# Fitting a minibinder to a PemK/MazF family toxin

A phenylalanine just short of the target's C-terminus offers its ring to side chains from two helices of the starting binder. The target is a PemK/MazF family toxin from a type II toxin-antitoxin system of Leuconostoc, and its partner is a 91-residue minibinder.

Target sequence: MADSNKISHMRRWGNRKITLQREYEADCRSTDNKNVLQGGIYNVNFGTNLGKEVDKNRPAIVVSNQQFNNRKNGLIVVAPLTGTLVLKKNGYPKYDYHFVLKKNDYNFLEKDSTIEFNHVRSVSSKRIDSENPYGFVDPSTLNAILDKFKRFFR

Starting binder: SVLADRLERLRERVDEGATVLWTPYETEDGRINYDLIFENIDDEDVALELGTLIGILYIIYGSTDQELLDFLDTNGDGVVSAEEVFDAFDR

Predicted complex (target, then binder):
């Protein structure tokens, strides 16, 4: 490297300051103050995106943690829910990228639902259409969801 | 991997040398700056897909911004290129 690590770090800090100022100026006209919480299930407007993306409003669970979520122009990482169950004969999900939430456990669901990790994506928090989530999974279920997510992608 | 098609499509549309993250050494808030993705990649859908890949890695490997950056910055130059993000899925 031509520059020392300290000089390279100072350059990056200067660029970060410029970026933060650009962000502030862009956000002054449009404020996104929605509180997005890990484990919350929200109505998300996916729109049309690359490939065979989900292209409508769908319920989705926020899987990114609060350090990731707490940004003014933030990205959040969500996985959509479907009302379709694809199960093995023993009643467990057929695919390792599915996680089932039971209506009996989460009364805000209209029916048993599947979290689809294979359709995970980042979206702007502006794509959340409602002020509040439909509801939350409990911490134990959230940990199980995240453990399965990590095993699938690792 | 299960992301293989997504990675392949994205590699074709991203300058592999593009800087997409950097380590903030003296930032007031100490946070990862995702704005470089949008500054260095013109297509918003491509930038969001790269953001998805980084977000997945954050969930798997990072409980903090610094842990993720330490994982991704394999050549130790203090910045993260798009290629380093892609390569993380092969490790």
């Amino acid at each position: 490297m031509a520059d020392s690590n300290k000089i390279s770090h100072m350059r990056r800090w200067g660029n970060r300051k410029i970026t933060l100022q650009r962000e502030y100026e862009a956000d002054c006209r449009s404020t996104d103050n929605k509180n997005v919480l890990q484990g919350g299930i929200y109505n998300v407007n996916f729109g049309t995106n690359l490939g065979k993306e989900v292209d409508k409003n769908r319920p989705a669970i926020v899987v990114s943690n609060q350090q990731f979520n707490n940004r003014k122009n933030g990205l959040i990482v969500v996985a959509p829910l479907t009302g379709t169950l694809v199960l093995k004969k023993n009643g467990y999900p057929k695919y390792d990228y599915h996680f089932v939430l039971k209506k009996n456990d989460y009364n805000f669901l209209e029916k048993d639902s599947t979290i689809e990790f294979n359709h995970v994506r980042s979206v702007s928090s502006k794509r959340i259409d409602s002020e509040n989530p439909y509801g939350f999974v409990d911490p134990s279920t959230l940990n199980a969801i995240l453990d399965k997510f990590k095993r699938f992608f690792r | 991997s299960v992301l293989a098609d997504r990675l392949e499509r994205l590699r074709e549309r991203v300058d592999e040398g593009a800087t997409v993250l950097w380590t903030p050494y003296e930032t007031e808030d100490g946070r990862i700056n995702y704005d470089l993705i949008f500054e260095n990649i013109d297509d918003e859908d491509v930038a969001l897909e790269l953001g998805t890949l980084i977000g997945i890695l954050y969930i798997i490997y990072g409980s903090t911004d610094q842990e993720l950056l330490d994982f991704l910055d394999t050549n130790g130059d203090g910045v993260v290129s798009a290629e380093e993000v892609f390569d993380a899925f092969d490790r």

None of these binders has been made or assayed; all structures and binding effects are computed.

That phenylalanine, Phe153, meets binder Leu3 from helix 1 and Ile56 and Ile60 from helix 2. Helix 2 also covers target Val120 to Ser122, while the binder's strand 2 lies by target Arg71 and Leu75. Each step modifies the working design, meaning the best binder so far, and is judged against it.

## Strand 2 and its surroundings

The first step is Glu39Ile, at a strand 2 position with no lasting hold on the target. Carrying this substitution, the binder is predicted to bind better than the starting design. Ile39 makes no lasting contact either, but the binder settles differently: its Tyr25 meets target Lys72, and its Tyr34 and Asp35 hydrogen-bond to target Arg71 and Asn73, while its Tyr58 leaves target Asn65. The benefit seems indirect, perhaps through better seating against this target loop. Glu39Ile joins the working design.

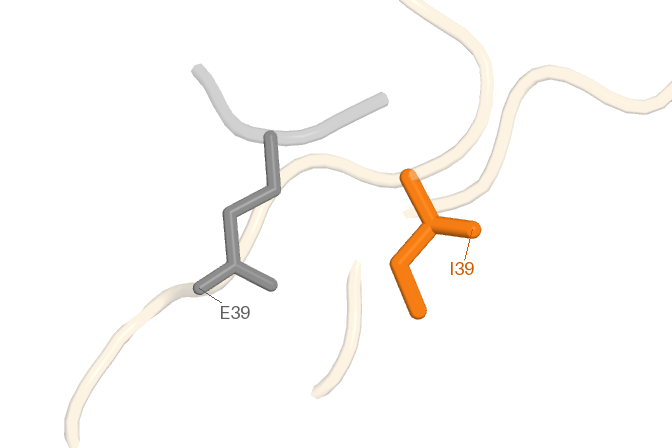
Glu39Ile, with the old side chain gray and the new one orange; target residues, blue in close-ups, are too distant to appear here. Dashes in these pictures mark polar contacts in a single prediction; a bond that most other predictions lack is treated as absent in the text.

The next step combines Asp35Ile, Gly51Ala and Asp65Ser. On strand 2, Asp35 rests against target Lys72 and Asn73 and bonds to the latter's backbone; Gly51 in helix 2 grazes target Phe68 and Ser122; Asp65 in helix 3 hydrogen-bonds to target Gln67 and forms a salt bridge with Arg71. Predicted affinity stays about the same. Ile35 lies against target Tyr24 and Lys72, Ala51 makes only glancing contact, and Ser65 holds target Gln67 without the salt bridge. New packing may offset lost polar bonds. None is kept.

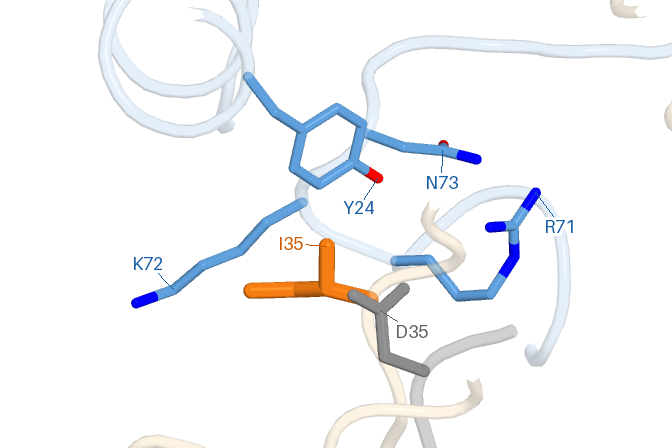
Asp35Ile beside target Tyr24, Arg71, Lys72 and Asn73.

Leu36His alters a strand 2 residue whose backbone hydrogen-bonds to target Asn73. With this change, computed affinity falls. His36 has no stable contact, the binder shifts, and its Tyr25 and Asp35 let go of target Lys72 and Asn73 respectively. Leucine may keep the strand aligned in a way the more polar histidine cannot.

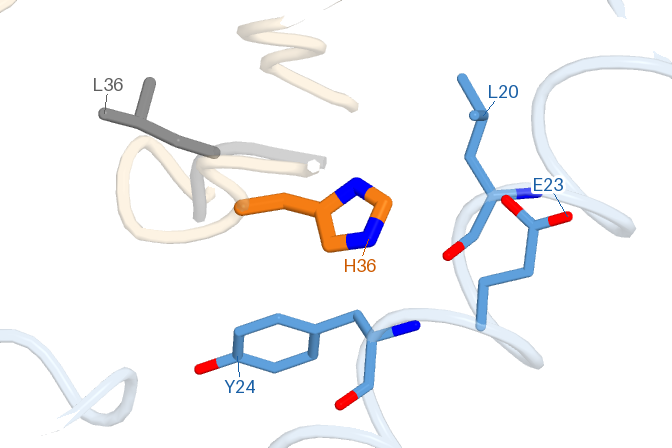
Leu36His with target Leu20, Glu23 and Tyr24.

## Helix 2 and the neighbouring strand

Thr52Trp replaces a helix 2 threonine that nestles against target Val120 and Arg121 and hydrogen-bonds to Ser122. Relative to the working design, predicted binding is greatly impaired. Tryptophan reaches further, to target Val77 and Phe153, but the Ser122 bonds vanish, and binder Ile56 and Ile59 lose target Val120 and Phe149 respectively. The bulky ring probably crowds a spot suited to a small hydroxyl-bearing side chain.

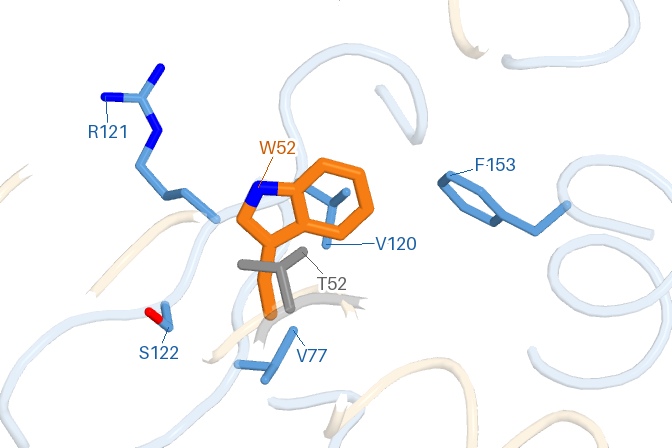
Thr52Trp among target Val77, Val120, Arg121, Ser122 and Phe153.

Leu36Ala returns to the binder leucine whose backbone bonds to target Asn73. Predicted affinity for this variant goes down. Ala36 only brushes target Arg71 and Asn73, and binder Tyr34 and Asp65 lose hydrogen bonds to target Arg71 and Gln67. Together with the histidine result, this suggests that even a backbone bond can depend on the side chain that positions it.

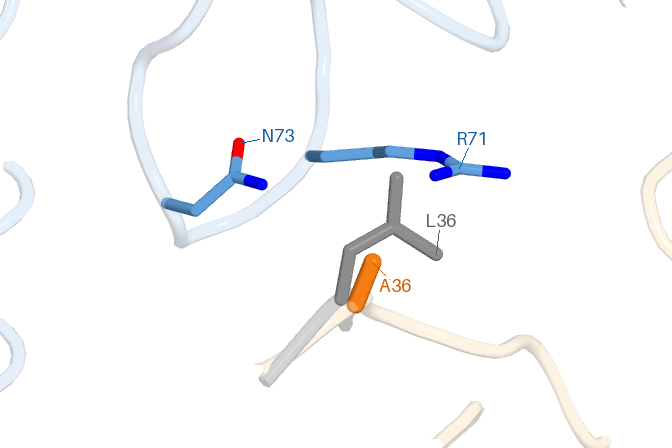
Leu36Ala near target Arg71 and Asn73.

Asn33Thr, Leu48Phe and Ile59Ala come together. Asn33 on strand 2 skims target Gln67, Asn70 and Arg71; in helix 2, the Leu48 backbone bonds to target Ser122, and Ile59 sits on target Val63 and Phe149. So modified, the binder loses modelled affinity. It moves on the target, with Phe48 against target Leu20 and Glu23, while Thr33 and Ala59 make only faint contact. Shrinking Ile59 plausibly leaves a hydrophobic patch underfilled, though no substitution can be blamed individually.

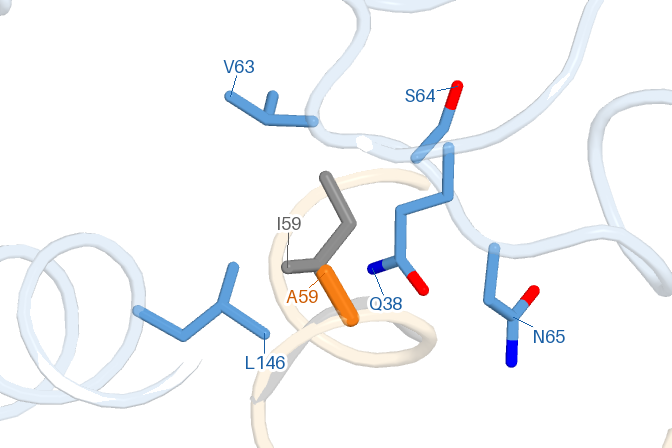
Ile59Ala with target Gln38, Val63, Ser64, Asn65 and Leu146.

Another step joins Asp35Thr with Ile56Met and Tyr61Gly in helix 2. Asp35 holds target Lys72 and Asn73, Ile56 fits among target Val120, Phe149 and Phe153, and Tyr61 just reaches target Arg154. Carrying all three, the binder is expected to bind less well than the working design. Thr35 scarcely meets the loop, Met56 keeps the phenylalanines but not Val120, and Gly61 has no persistent contact. Any of these losses could contribute, as could glycine's tendency to loosen a helix.

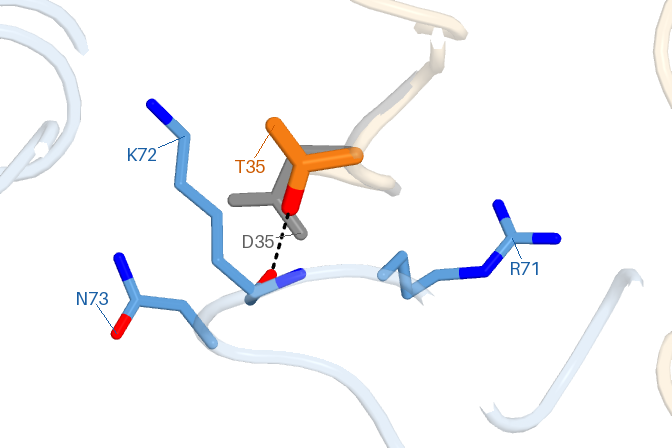
Asp35Thr beside target Arg71, Lys72 and Asn73.

## Around the target's phenylalanines and loop

Phe89Gln changes a helix 4 residue that only grazes target Phe153. Predicted affinity goes down sharply. Gln89 has no steady partner on the target, and the other contacts are unchanged, so they do not explain the size of the drop. The ring may instead support the binder's own hydrophobic core.

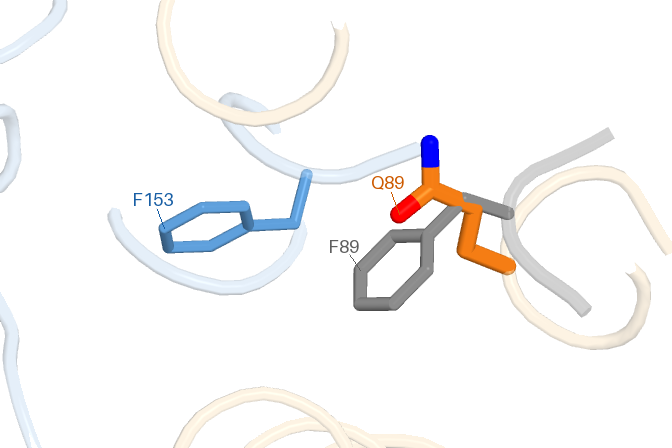
Phe89Gln near target Phe153.

Arg6Lys, Ile56Tyr and Asp65Leu affect three binder helices. Arg6 bonds to the backbone of target Val120, Ile56 lies on target Val120, Phe149 and Phe153, and Asp65 pairs with target Gln67 and Arg71. Through these changes, computed affinity falls steeply. The variant cannot be placed reliably on the target, so its contacts are unknown. Tyrosine may be too large for the isoleucine's niche, but its effect cannot be separated from the others.

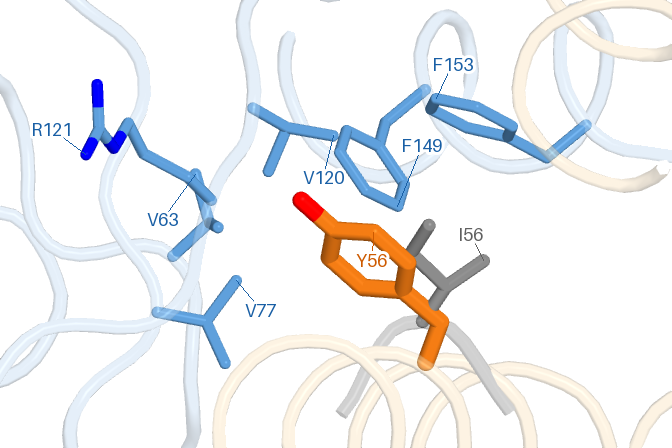
Ile56Tyr, overlaid on the earlier design's pose, amid target Val63, Val77, Val120, Arg121, Phe149 and Phe153.

Next come Val2Ile, Tyr25Phe and Arg31Glu. Val2 in helix 1 touches target Phe152; Tyr25 on strand 1 leans on target Lys72 and bonds to the backbone there and at Asn70; Arg31 on strand 2 has no stable contact at this stage. Carrying these substitutions, the binder is improved in predicted binding. Ile2 adds target Tyr97 and Asn118 to Phe152, Phe25 lies against target Arg71 and Lys72, and Glu31 stays free. Broader packing may help, as may a negative charge near a basic loop, but the credit cannot be divided. All three enter the working design.

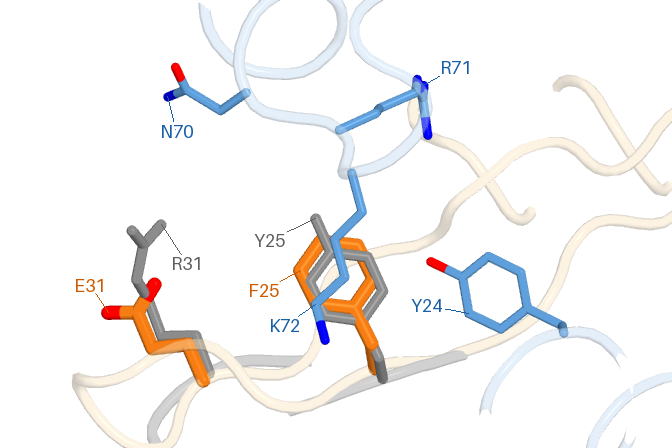
Tyr25Phe and Arg31Glu with target Tyr24, Asn70, Arg71 and Lys72.

Ile60Tyr enlarges a helix 2 residue that now rests on target Phe153 and Arg154. Predicted affinity for the variant goes far down. Tyr60 touches target Lys150, Phe153 and Arg154 and hydrogen-bonds to their backbone, yet binder Ile56 parts from target Val120. The ring may disturb the seating of the helix, a reminder that added contacts need not mean a better fit.

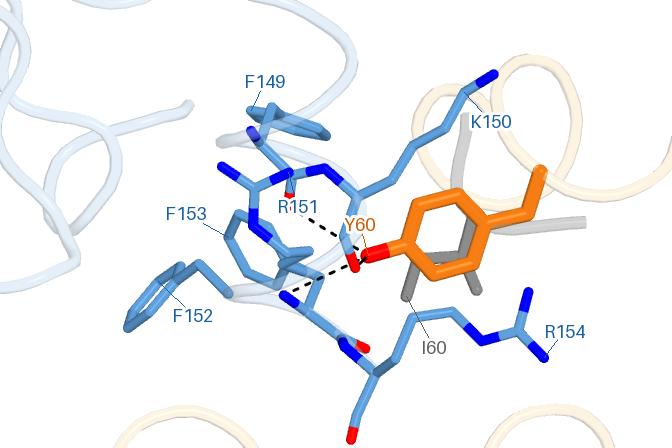
Ile60Tyr against target residues Phe149 through Arg154.

Glu8Ser, Asn33Leu and Asp65Ser form the next step. Glu8 in helix 1 has no regular target partner, Asn33 lightly meets target Gln67, Asn70 and Arg71, and Asp65 bonds to target Gln67 and Arg71. With the binder so altered, modelled affinity falls. Ser8 remains unengaged, and Leu33 and Ser65 both contact target Gln67. Target Arg71, however, loses its salt bridge and its hydrogen bonds with binder Tyr34 and Tyr58, a combined loss that may account for the decline.

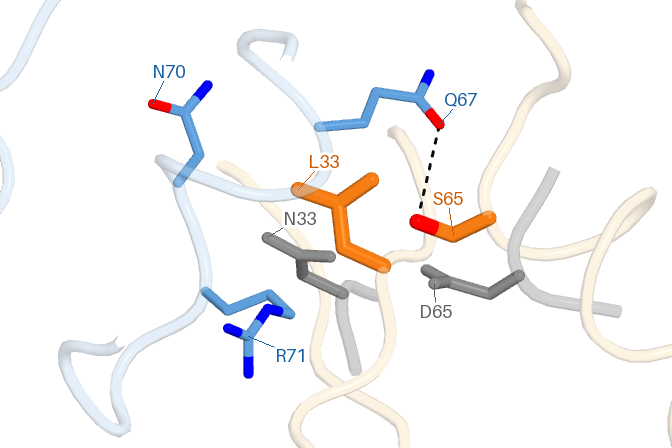
Asn33Leu and Asp65Ser beside target Gln67, Asn70 and Arg71.

Ile60Met puts an unbranched side chain in place of the isoleucine lying on target Phe153 and Arg154. Compared with the working design, predicted binding is impaired. Met60 retains Phe153 but gives up Arg154. Since tyrosine also fares poorly, the position seems to prefer the compact, branched shape of isoleucine.

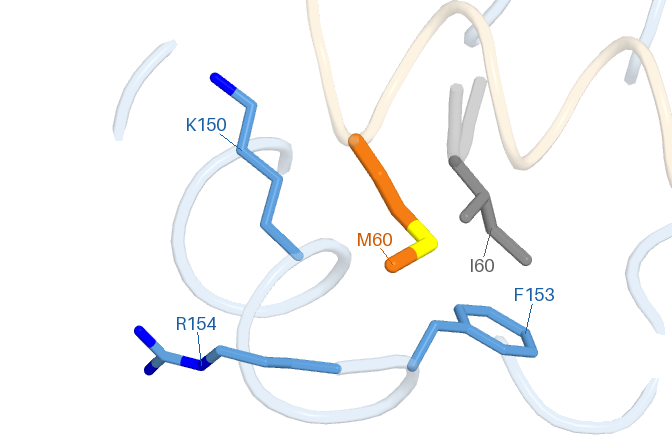
Ile60Met with target Lys150, Phe153 and Arg154.

## From target Gln67 to Tyr24

Asp65Ser now appears alone, removing the carboxylate that bonds to target Gln67 and Arg71. Predicted affinity stays essentially level. Ser65 bonds to Gln67 through its own backbone, and binder Tyr58 and Ile59 gain packing nearby, which may compensate for the salt bridge. Other contacts lapse too, including that of binder Ile56 with target Val120, so that loss alone is unlikely to explain earlier declines. The working design keeps Asp65.

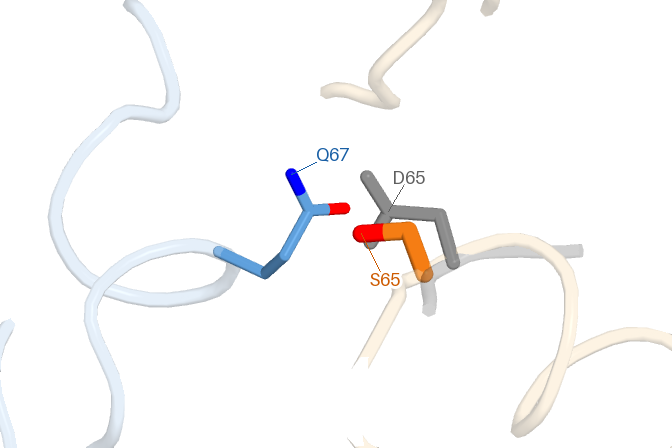
Asp65Ser next to target Gln67.

Asp35Trp replaces an aspartate that by now hydrogen-bonds to target Tyr24 and Asn73 and also lies against Arg71 and Lys72. Through this substitution, the binder's computed affinity falls. The pose changes, and Trp35 touches target Lys72 and Asn73 without hydrogen bonds or contact with Tyr24. Bulk apparently does not replace those interactions.

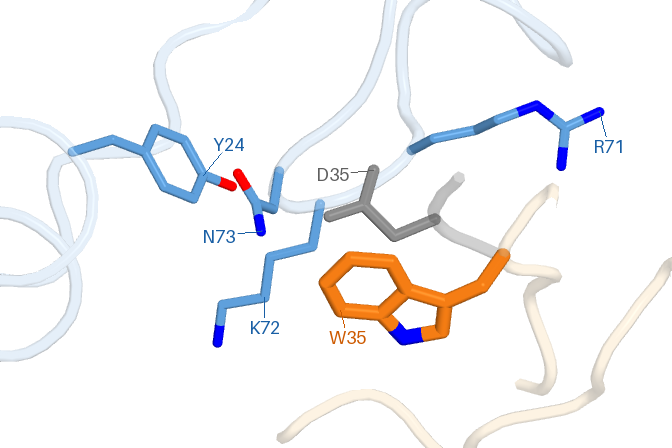
Asp35Trp among target Tyr24, Arg71, Lys72 and Asn73.

Asp35Gly removes the same side chain from its place between target Tyr24 and the Arg71 to Asn73 loop. Carrying glycine, the binder is predicted to bind more weakly than the working design. Gly35 makes no sustained contact. The position seems to need either aspartate's hydrogen bonds or compensating packing, as isoleucine may have supplied against target Tyr24 earlier.

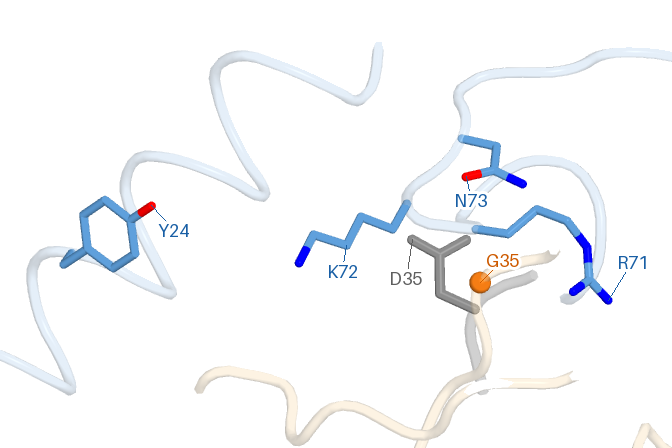
Asp35Gly with target Tyr24, Arg71, Lys72 and Asn73.

Thr23Ile changes a strand 1 residue in slight contact with target Gln21 and Tyr24. Predicted affinity stays about the same. Ile23 settles on target Tyr24, and binder Leu21 gains target Trp13, but this packing, probably peripheral, brings no clear benefit. The substitution is not carried forward.

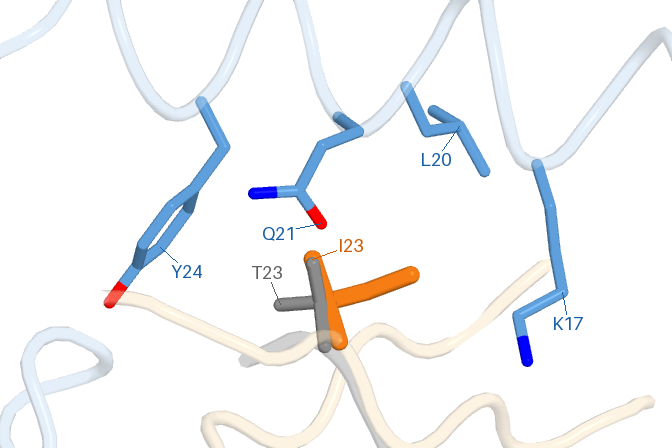
Thr23Ile near target Lys17, Leu20, Gln21 and Tyr24.

## The interface as a whole

The best design by predicted binding carries Val2Ile, Tyr25Phe, Arg31Glu and Glu39Ile. It improves on the start, and its interface is modelled with confidence.

Final binder: SILADRLERLRERVDEGATVLWTPFETEDGEINYDLIFINIDDEDVALELGTLIGILYIIYGSTDQELLDFLDTNGDGVVSAEEVFDAFDR

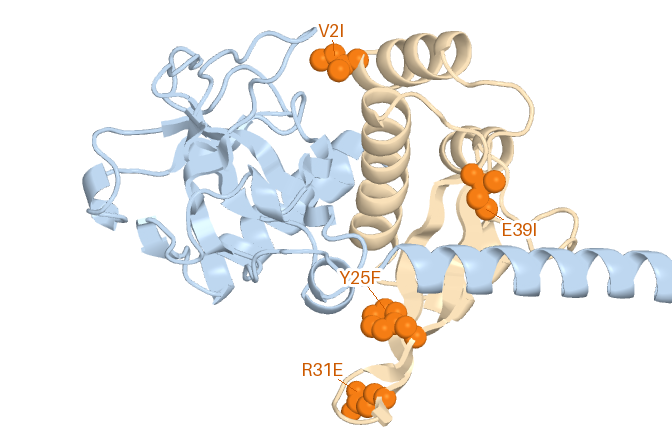
The final complex, with the target pale blue, the binder pale orange and the side chains that differ from the start as orange spheres.

The predictions favor branched aliphatic side chains over the target's C-terminal phenylalanines: binder Ile2 on Phe152, and binder Leu3, Ile56, Ile59 and Ile60 across Phe149 and Phe153. Of these, only Ile60 is probed alone, and it outperforms both tyrosine and methionine. Beside target Ser122, small, polar threonine at binder position 52 is strongly preferred to tryptophan, while binder Arg6 bonds to the target backbone nearby.

Along the target's Arg71 to Asn73 loop, the favored binder has a ring at position 25, hydrogen-bonding aspartate at 35 and leucine at 36. The salt bridge from binder Asp65 appears dispensable on its own. Hydrophobic residues with little or no target contact also matter, with isoleucine favored at binder position 39 and phenylalanine at 89. The predictions argue against forcing large aromatic rings into the contact face of helix 2, stripping the side chains from binder positions 35 and 36, or making a hydrophobic residue polar merely because it hardly meets the target.